Student: What is the target, and where does the antibody sit?

Tutor: It is a DUF2218 domain-containing protein from Sphingomonadaceae. The antibody Fv covers a site made of two helical stretches and the loops that follow them. All structures and binding outcomes here come from computation, not measurement.

Student: These are the starting sequences.

Target: MSFVSKAFVSTASGDKYVQQLIKHWSHRFETSYADGEGLVPFSDVASASFTSDPEGIRIVLRTSGAEEAETLRGVIESHLDRFAFREAPLSYTWEDGR

Antibody: VH: QVQLQESGPGLVKPSETLSLTCTVSGFSDEEEIFHWVRQAPGKGLEWLGVINGGGDAGYNTPFTSRLTISVDTSKNQFSLKLSSVTAADTAVYYCAREDDGAFEHWGQGTLVTVSS VL: EIVLTQSPDFQSVTPKEKVTITCRASQSVYISLHWYQQKPDQSPKLLIKHASELMSGIPSRFSGSGSGTDFTLTINSLEAEDAATYYCQQTYGGLLTFGQGTKLEIK

The two are predicted to dock like this:
Amino acid sequence: MSFVSKAFVSTASGDKYVQQLIKHWSHRFETSYADGEGLVPFSDVASASFTSDPEGIRIVLRTSGAEEAETLRGVIESHLDRFAFREAPLSYTWEDGR
Amino acid sequence: QVQLQESGPGLVKPSETLSLTCTVSGFSDEEEIFHWVRQAPGKGLEWLGVINGGGDAGYNTPFTSRLTISVDTSKNQFSLKLSSVTAADTAVYYCAREDDGAFEHWGQGTLVTVSS
Amino acid sequence: EIVLTQSPDFQSVTPKEKVTITCRASQSVYISLHWYQQKPDQSPKLLIKHASELMSGIPSRFSGSGSGTDFTLTINSLEAEDAATYYCQQTYGGLLTFGQGTKLEIK
Repeated sequence: MSFVSKAFVSTASGDKYVQQLIKHWSHRFETSYADGEGLVPFSDVASASFTSDPEGIRIVLRTSGAEEAETLRGVIESHLDRFAFREAPLSYTWEDGR
Repeated sequence: QVQLQESGPGLVKPSETLSLTCTVSGFSDEEEIFHWVRQAPGKGLEWLGVINGGGDAGYNTPFTSRLTISVDTSKNQFSLKLSSVTAADTAVYYCAREDDGAFEHWGQGTLVTVSS
Repeated sequence: EIVLTQSPDFQSVTPKEKVTITCRASQSVYISLHWYQQKPDQSPKLLIKHASELMSGIPSRFSGSGSGTDFTLTINSLEAEDAATYYCQQTYGGLLTFGQGTKLEIK
């Protein structure tokens, strides 16, 4: 059973930040990016998708449980904020699911 | 292997503009993030500002009116200009490259003295 | 502005002793806190990133811990070459800051 966390991040520069993040993580993970959606497979049991439009970034994080989700939320925020240094920290509103 | 080296005049007169350049080996991507940091003699480290390979720059609050950071990717360089300097701007100036927030690579530093 | 306050400012230490340096942030920086060592007339050197990740080539006597607002750098068995000034740095916000530094000297 997977644990799903979702967030929306308001920013006018979401396309730019997602592309930067995906390129950065392509050196470490088998990332993909198409049609405004980036995917980062952190492991066999954890992945995140990033969908951007002019209003911001929608993040869907899938993990094996809540503890891993808390860790990876921090990883996502810390890396995304570095690309968004002009407006960091961004505002993340996370919602958990089953 | 990333190497950074600062260059520029070591002596600047008050009220003039301090200008430094950092030359970076292996300047490869627009998303690479670089910083300027300074250290007055006997004092701590002070962050000045940041730039990426695409030319987006940010500045520490006290310097927003005097500081410009720019990049020239054709020369593998980024630069600092600090206008209207005083003796308080005397410091060793470092350039650094960020990797995931932390500054893993630093230049050797260059002393700039502001004096008549 | 996120203020980082280190403690102590200065400590005279004996080789082989355990040394603890603290860094307190004025607001949570999560794990976006890094530690540097600086010897006289040298550039700072990254020791620990993201609170606890020891950098390649740094002796295992160095360790870091903490999250949020309270962080610690530990040197488990001090060696003479560890005499230096130590700085914490936060990179959580867009305005990066350093702590004021902790100077370690050998007795």

What holds them together?

Tutor: Numbering is sequential along each chain; antibody residues carry VH or VL, and unmarked ones are the target's. VH D29 and VH E31 form salt bridges with K23, VH D56 with K16, and VH E98 with R82. VH D100 hydrogen-bonds to H24 and H79, VH V50 and VH N52 lie against F85, and the VL CDR3 loop meets A88 and P89.

Student: What does the replacement VH E31F do?

Tutor: Computed binding stays about level, so the start remains the working design. This CDR1 position gives up its K23 salt bridge and F83 contact, but rests against Q20 and K23 and makes a backbone hydrogen bond to Q20, apparently an even trade.

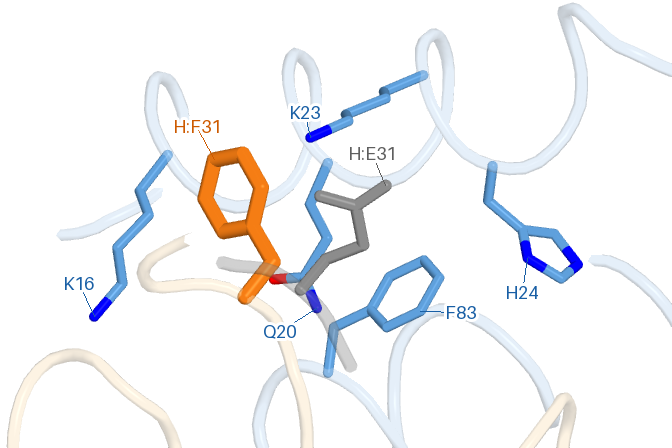
VH E31F near Q20, K23 and F83, with the old side chain gray, the new one orange and target residues blue. Throughout, dashed lines are the polar contacts of just the one model drawn; only those that persist from model to model count as bonds in the text.

Student: And VH E31I with VH A57Y?

Tutor: That mutant is expected to hurt binding. The glutamate that pairs with K23 is gone, as is an alanine grazing F85 and R86, but the modelled complex is too uncertain to explain the result.

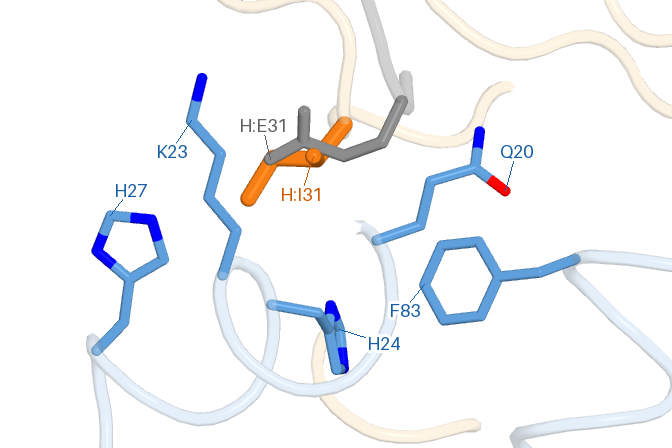
VH E31I with Q20, K23 and F83.

Student: What about VH E31N with VH G101L?

Tutor: The pair is predicted to boost binding and enters the working design. The asparagine exchanges the K23 salt bridge for a hydrogen bond to Q20. In CDR3, where glycine only brushes R82, leucine lies against S78, H79 and R82, plausibly filling a gap. VL CDR1 also gains contacts. Neither replacement can take the credit alone.

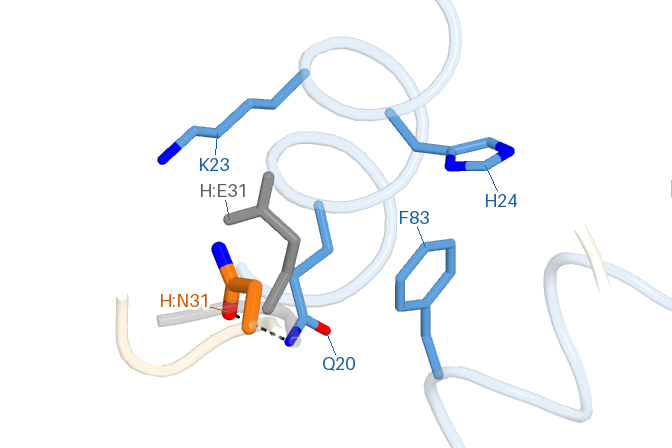
VH E31N with Q20, K23 and H24.

Student: How does VH D100Y with VL Y30N fare?

Tutor: Computed binding goes down. The aspartate's hydrogen bonds to H24 and H79 and its salt bridge with R28 give way to a tyrosine skimming H24 and H27. VL position 30 also lets go of E70 and G74. Either loss could matter.

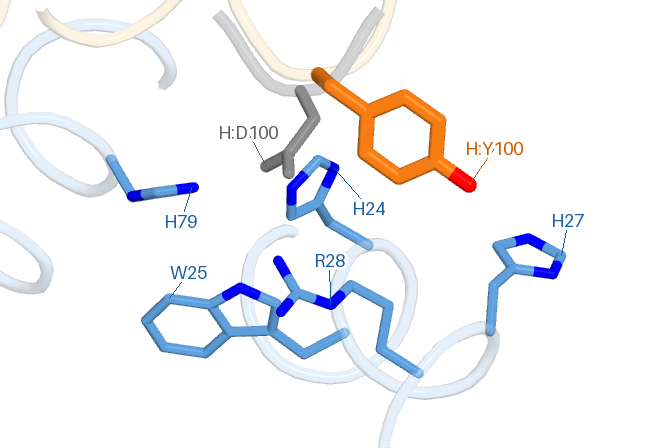
VH D100Y with H24, H27, R28 and H79.

Student: And VL S32D with VL G94Y?

Tutor: Computed binding goes up sharply, and this becomes the working design. VL position 32 moves its hydrogen bond from S78 to H79. The tyrosine reaches D81, A88 and P89, where glycine has no lasting contact. The antibody shifts, bringing VH L101 onto H24 and VL Y30 onto V75 and H79, although VH D100 loses its R28 salt bridge.

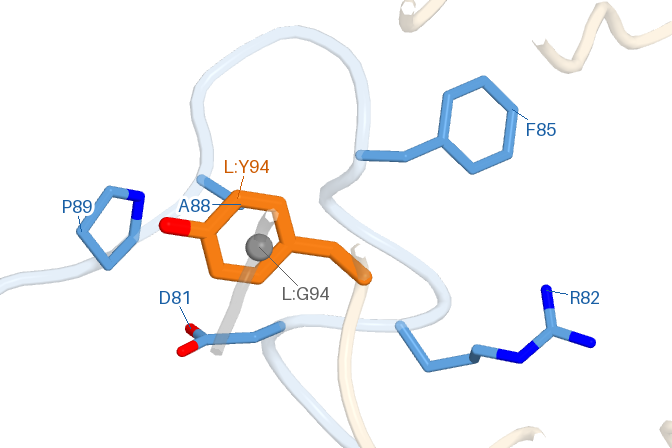
VL G94Y with D81, A88 and P89.

Student: What happens with VH H35W and VH E98D?

Tutor: They are predicted to be very harmful. Tryptophan presses against R82, which histidine hardly reaches, and the shorter acid keeps the R82 salt bridge. These contacts do not explain the drop, though crowding is possible.

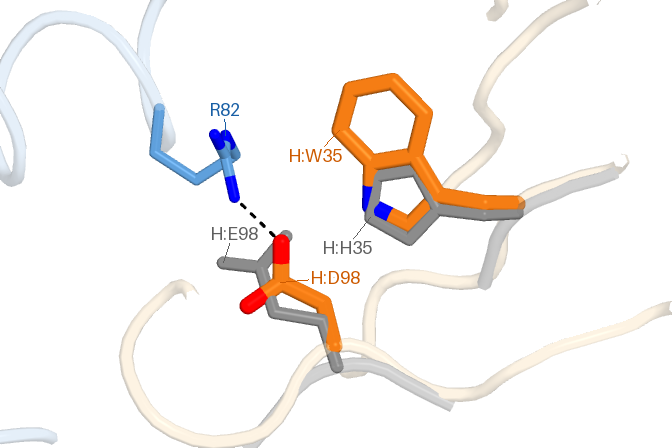
VH E98D and VH H35W beside R82, with the old binder laid onto the new pose.

Student: How about VL Y92H with VL L96Y?

Tutor: This is computed to be strongly unfavorable. VL Y92 hydrogen-bonds to the backbone of G74 and V75 and lies along V75, S78 and H79; histidine merely rests on G74. At VL position 96, tyrosine loses most of leucine's contact with R82. The pose shifts too, suggesting a weakened hold on this helix.

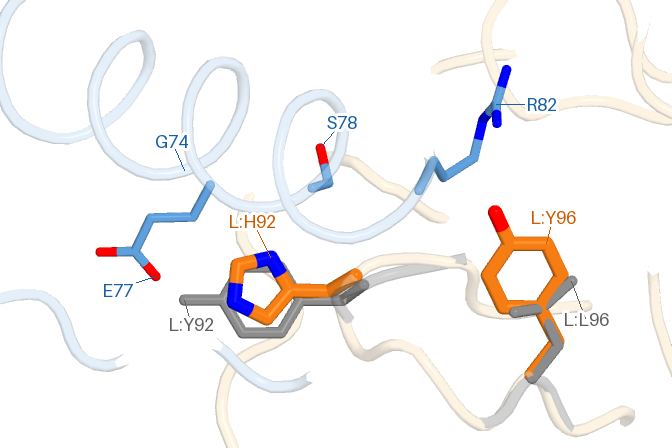
VL Y92H and VL L96Y with G74, S78 and R82, with the old binder overlaid on the new pose.

Student: What does VL Y94G do alone?

Tutor: It is predicted to diminish binding greatly. Packing against D81, A88 and P89 disappears, the antibody moves, and VH L101 and VL Y30 lose their recently gained contacts. Since VL D32 is still present, this isolates the tyrosine's contribution, which may include steadying the whole orientation.

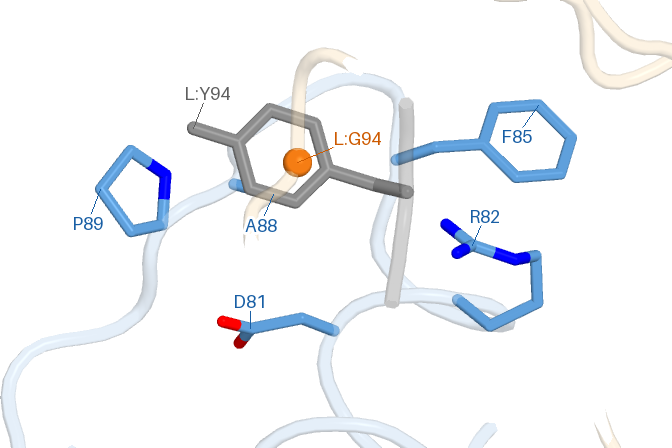
VL Y94G with D81, A88 and P89.

Student: And VH N31L with VH V50Y?

Tutor: Computed binding falls steeply. Leucine still touches Q20, and tyrosine keeps valine's F85 contact while adding a hydrogen bond to the R82 backbone. However, VH N52 loses F85, VL Y30 loses H79 and VL Y94 loses D81. Perhaps the added bulk displaces neighbors.

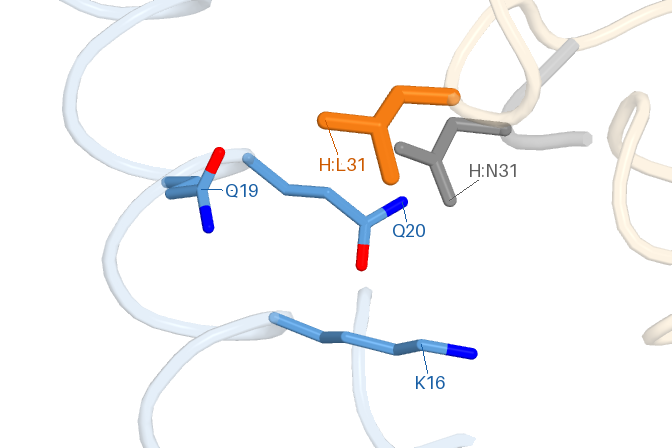
VH N31L with K16, Q19 and Q20.

Student: What about VL Y30N by itself?

Tutor: It is expected to hurt. The ring covers V75 and H79, whereas asparagine scarcely reaches V75. A small polar side chain seems a poor substitute on this partly nonpolar surface.

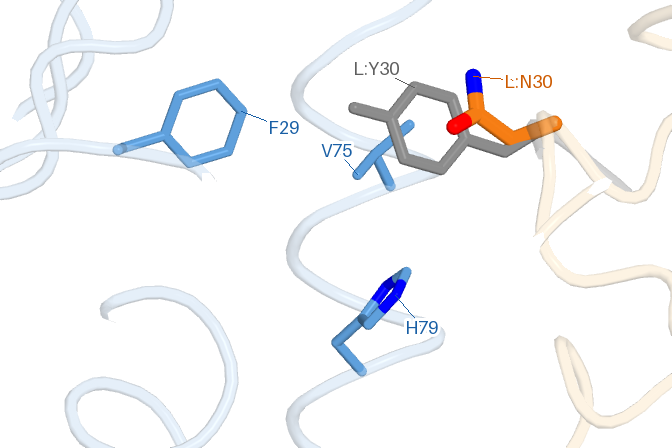
VL Y30N with F29, V75 and H79.

Student: And VH G58I with VL Y92Q?

Tutor: That mutant is predicted to be very harmful. Isoleucine meets F85 more fully than glycine does, but glutamine only grazes E77 and S78, giving up tyrosine's packing and hydrogen bonds, and the pose changes. The two effects cannot be separated here.

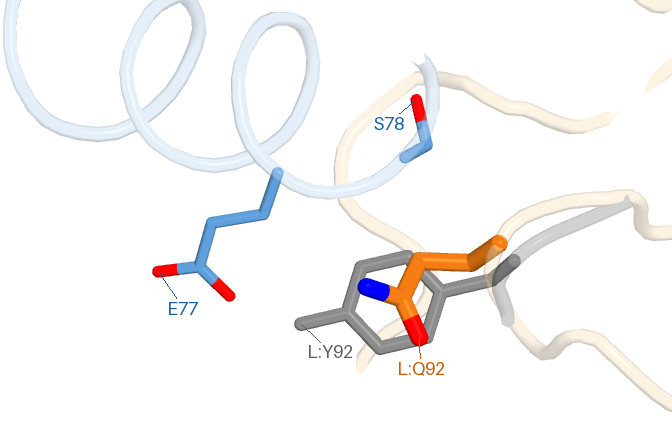
VL Y92Q with E77 and S78, with the old binder superimposed on the new pose.

Student: How does VH G58Y fare?

Tutor: It is computed to be highly unfavorable. The ring gains contact with F85, but VL Y94 comes away from P89. This CDR2 position may have little room, or need glycine's backbone flexibility; either would fit the isoleucine mutant too.

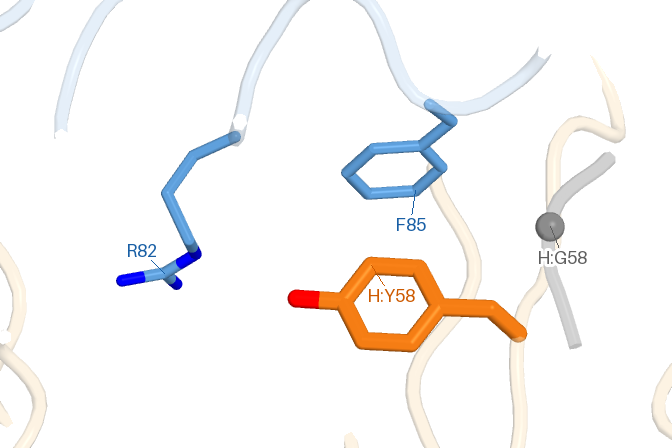
VH G58Y with R82 and F85.

Student: What does VH E98P do?

Tutor: Computed binding drops a long way. The R82 salt bridge vanishes, and proline makes no stable contact. New links from VL E53 to R28 and VL T91 to R82 do not compensate. Besides removing the charge, proline may distort CDR3.

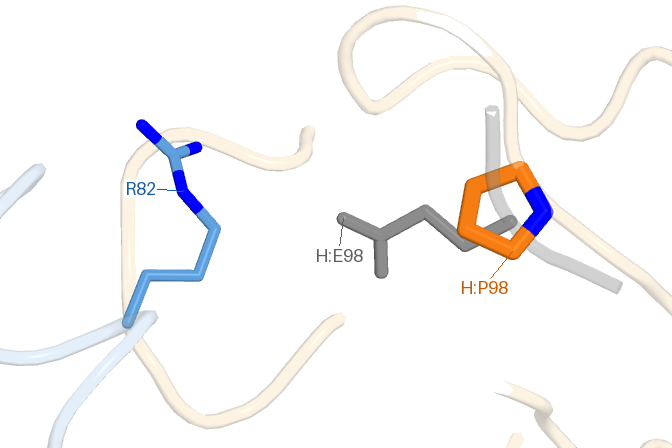
VH E98P beside R82.

Student: And VL Y94V?

Tutor: It is predicted to diminish binding, though less than glycine does. Valine keeps D81 but misses A88 and P89, while VH L101 moves from R82 to F83. The order of tyrosine, valine, then glycine suggests that reach matters here.

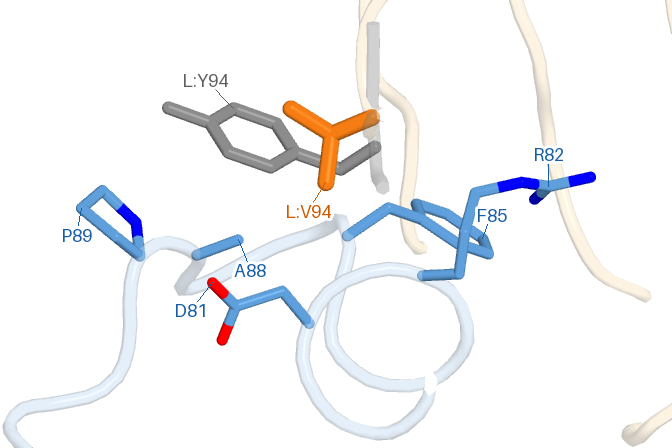
VL Y94V with D81, A88 and P89.

Student: What about VH N31Q with VH L101N?

Tutor: They are expected to hurt considerably. Glutamine keeps Q20 and adds K23. Asparagine exchanges leucine's H24 and R82 contacts for H79 and a hydrogen bond to S78, while VL CDR1 loses contacts with H79 and R28. A polar group may suit this spot less than a hydrocarbon.

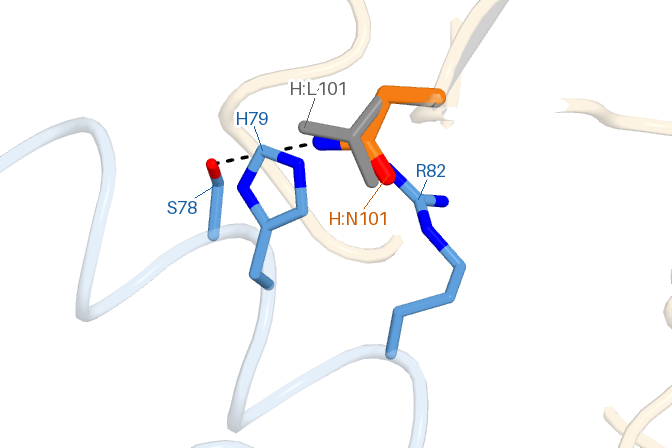
VH L101N with S78, H79 and R82, with the old binder laid onto the new pose.

Student: And VH N31Y with VH L101Y?

Tutor: Computed binding goes down sharply. VH Y31 keeps Q20 and hydrogen-bonds to Q19, and VH Y101 touches H79 and F83 as well as H24 and R82. Yet VH D100 loses its bond to H24, VL Y30 loses H79 and VL I31 loses R28. The rings may gain contacts at their neighbors' expense.

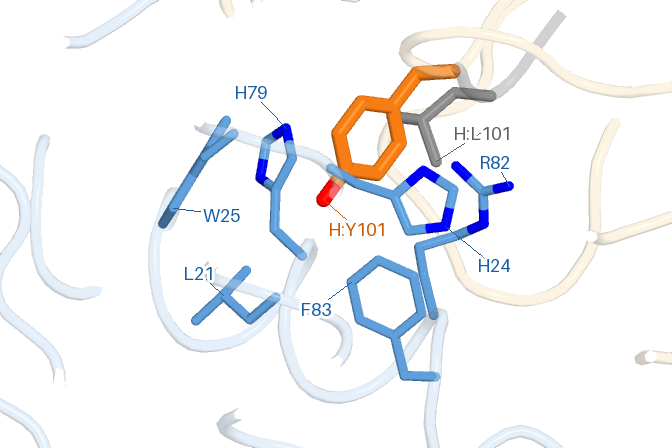
VH L101Y with H24, H79, R82 and F83.

Student: What happens with VL Y92V?

Tutor: It is predicted to be very harmful. Valine just brushes S78, with no hydrogen bonds to G74 or V75. The antibody shifts, and VH loses contacts with F85, R86 and H24. Tyrosine's length and hydroxyl probably both matter, consistent with the histidine and glutamine mutants.

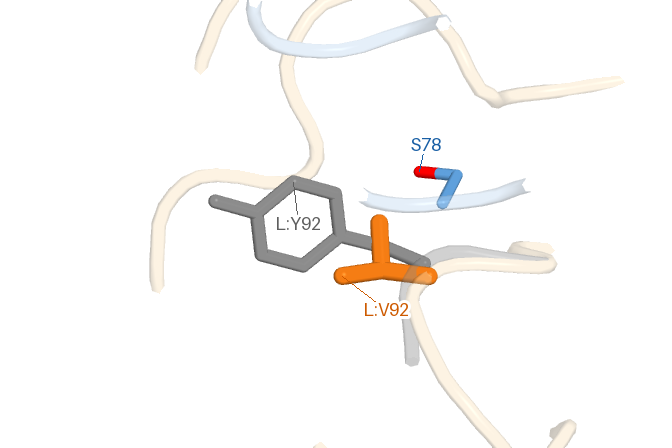
VL Y92V beside S78, with the old binder overlaid on the new pose.

Student: And VH I33R?

Tutor: It is predicted to boost binding and joins the working design. Isoleucine touches F83; arginine keeps that, adds F85 and hydrogen-bonds to Q20. VH D100 also gains a bond to H27, and VH L101 reaches F83. A long stem with a polar tip seems to suit this mixed surface, despite the like charge of nearby R82.

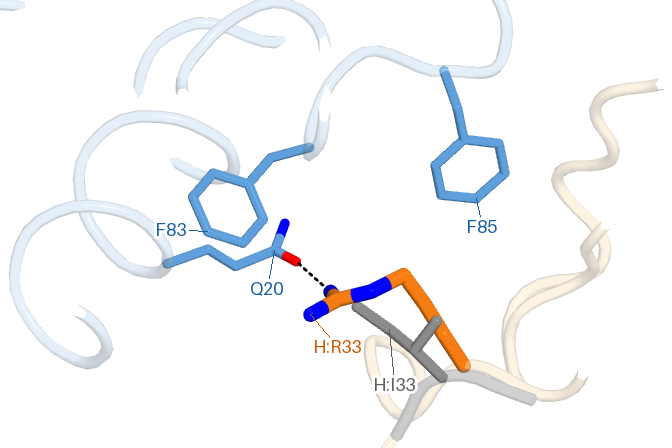
VH I33R with Q20, F83 and F85.

Student: Which design comes out best overall?

Tutor: The one carrying VH E31N, VH I33R, VH G101L, VL S32D and VL G94Y. Its predicted binding is far better than the start's, and its interface is modelled with confidence.

Final design: VH: QVQLQESGPGLVKPSETLSLTCTVSGFSDENERFHWVRQAPGKGLEWLGVINGGGDAGYNTPFTSRLTISVDTSKNQFSLKLSSVTAADTAVYYCAREDDLAFEHWGQGTLVTVSS VL: EIVLTQSPDFQSVTPKEKVTITCRASQSVYIDLHWYQQKPDQSPKLLIKHASELMSGIPSRFSGSGSGTDFTLTINSLEAEDAATYYCQQTYGYLLTFGQGTKLEIK

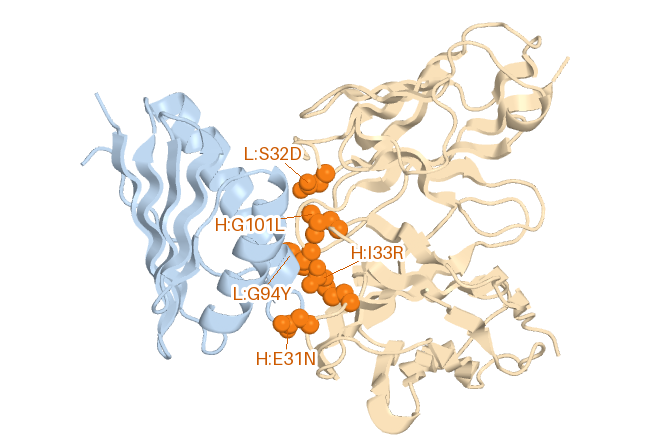
The whole final complex, with the target pale blue, the binder pale orange and side chains that differ from the start as orange spheres.

Student: So what does this target want from a binder?

Tutor: The predictions favor tyrosines along the helix and loop from G74 to P89: VL Y30 on V75 and H79, VL Y92 bonded to the G74 backbone, and VL Y94 spanning D81, F85, A88 and P89. They also favor VH E98 opposite R82 and a long, polar-tipped VH R33 linking Q20 with F83 and F85. Single replacements support each of these. The evidence is less direct for nonpolar VH L101, small polar VH N31, and the histidine-bonding acids VH D100 and VL D32, which change only in pairs.

The predictions disfavor shrinking those tyrosines, putting proline at VH 98 or adding bulk at VH 58. Larger rings at VH 35, 50, 100 and 101 also fare poorly, though only in paired mutants. An extra contact is often not expected to help when established ones are lost around it.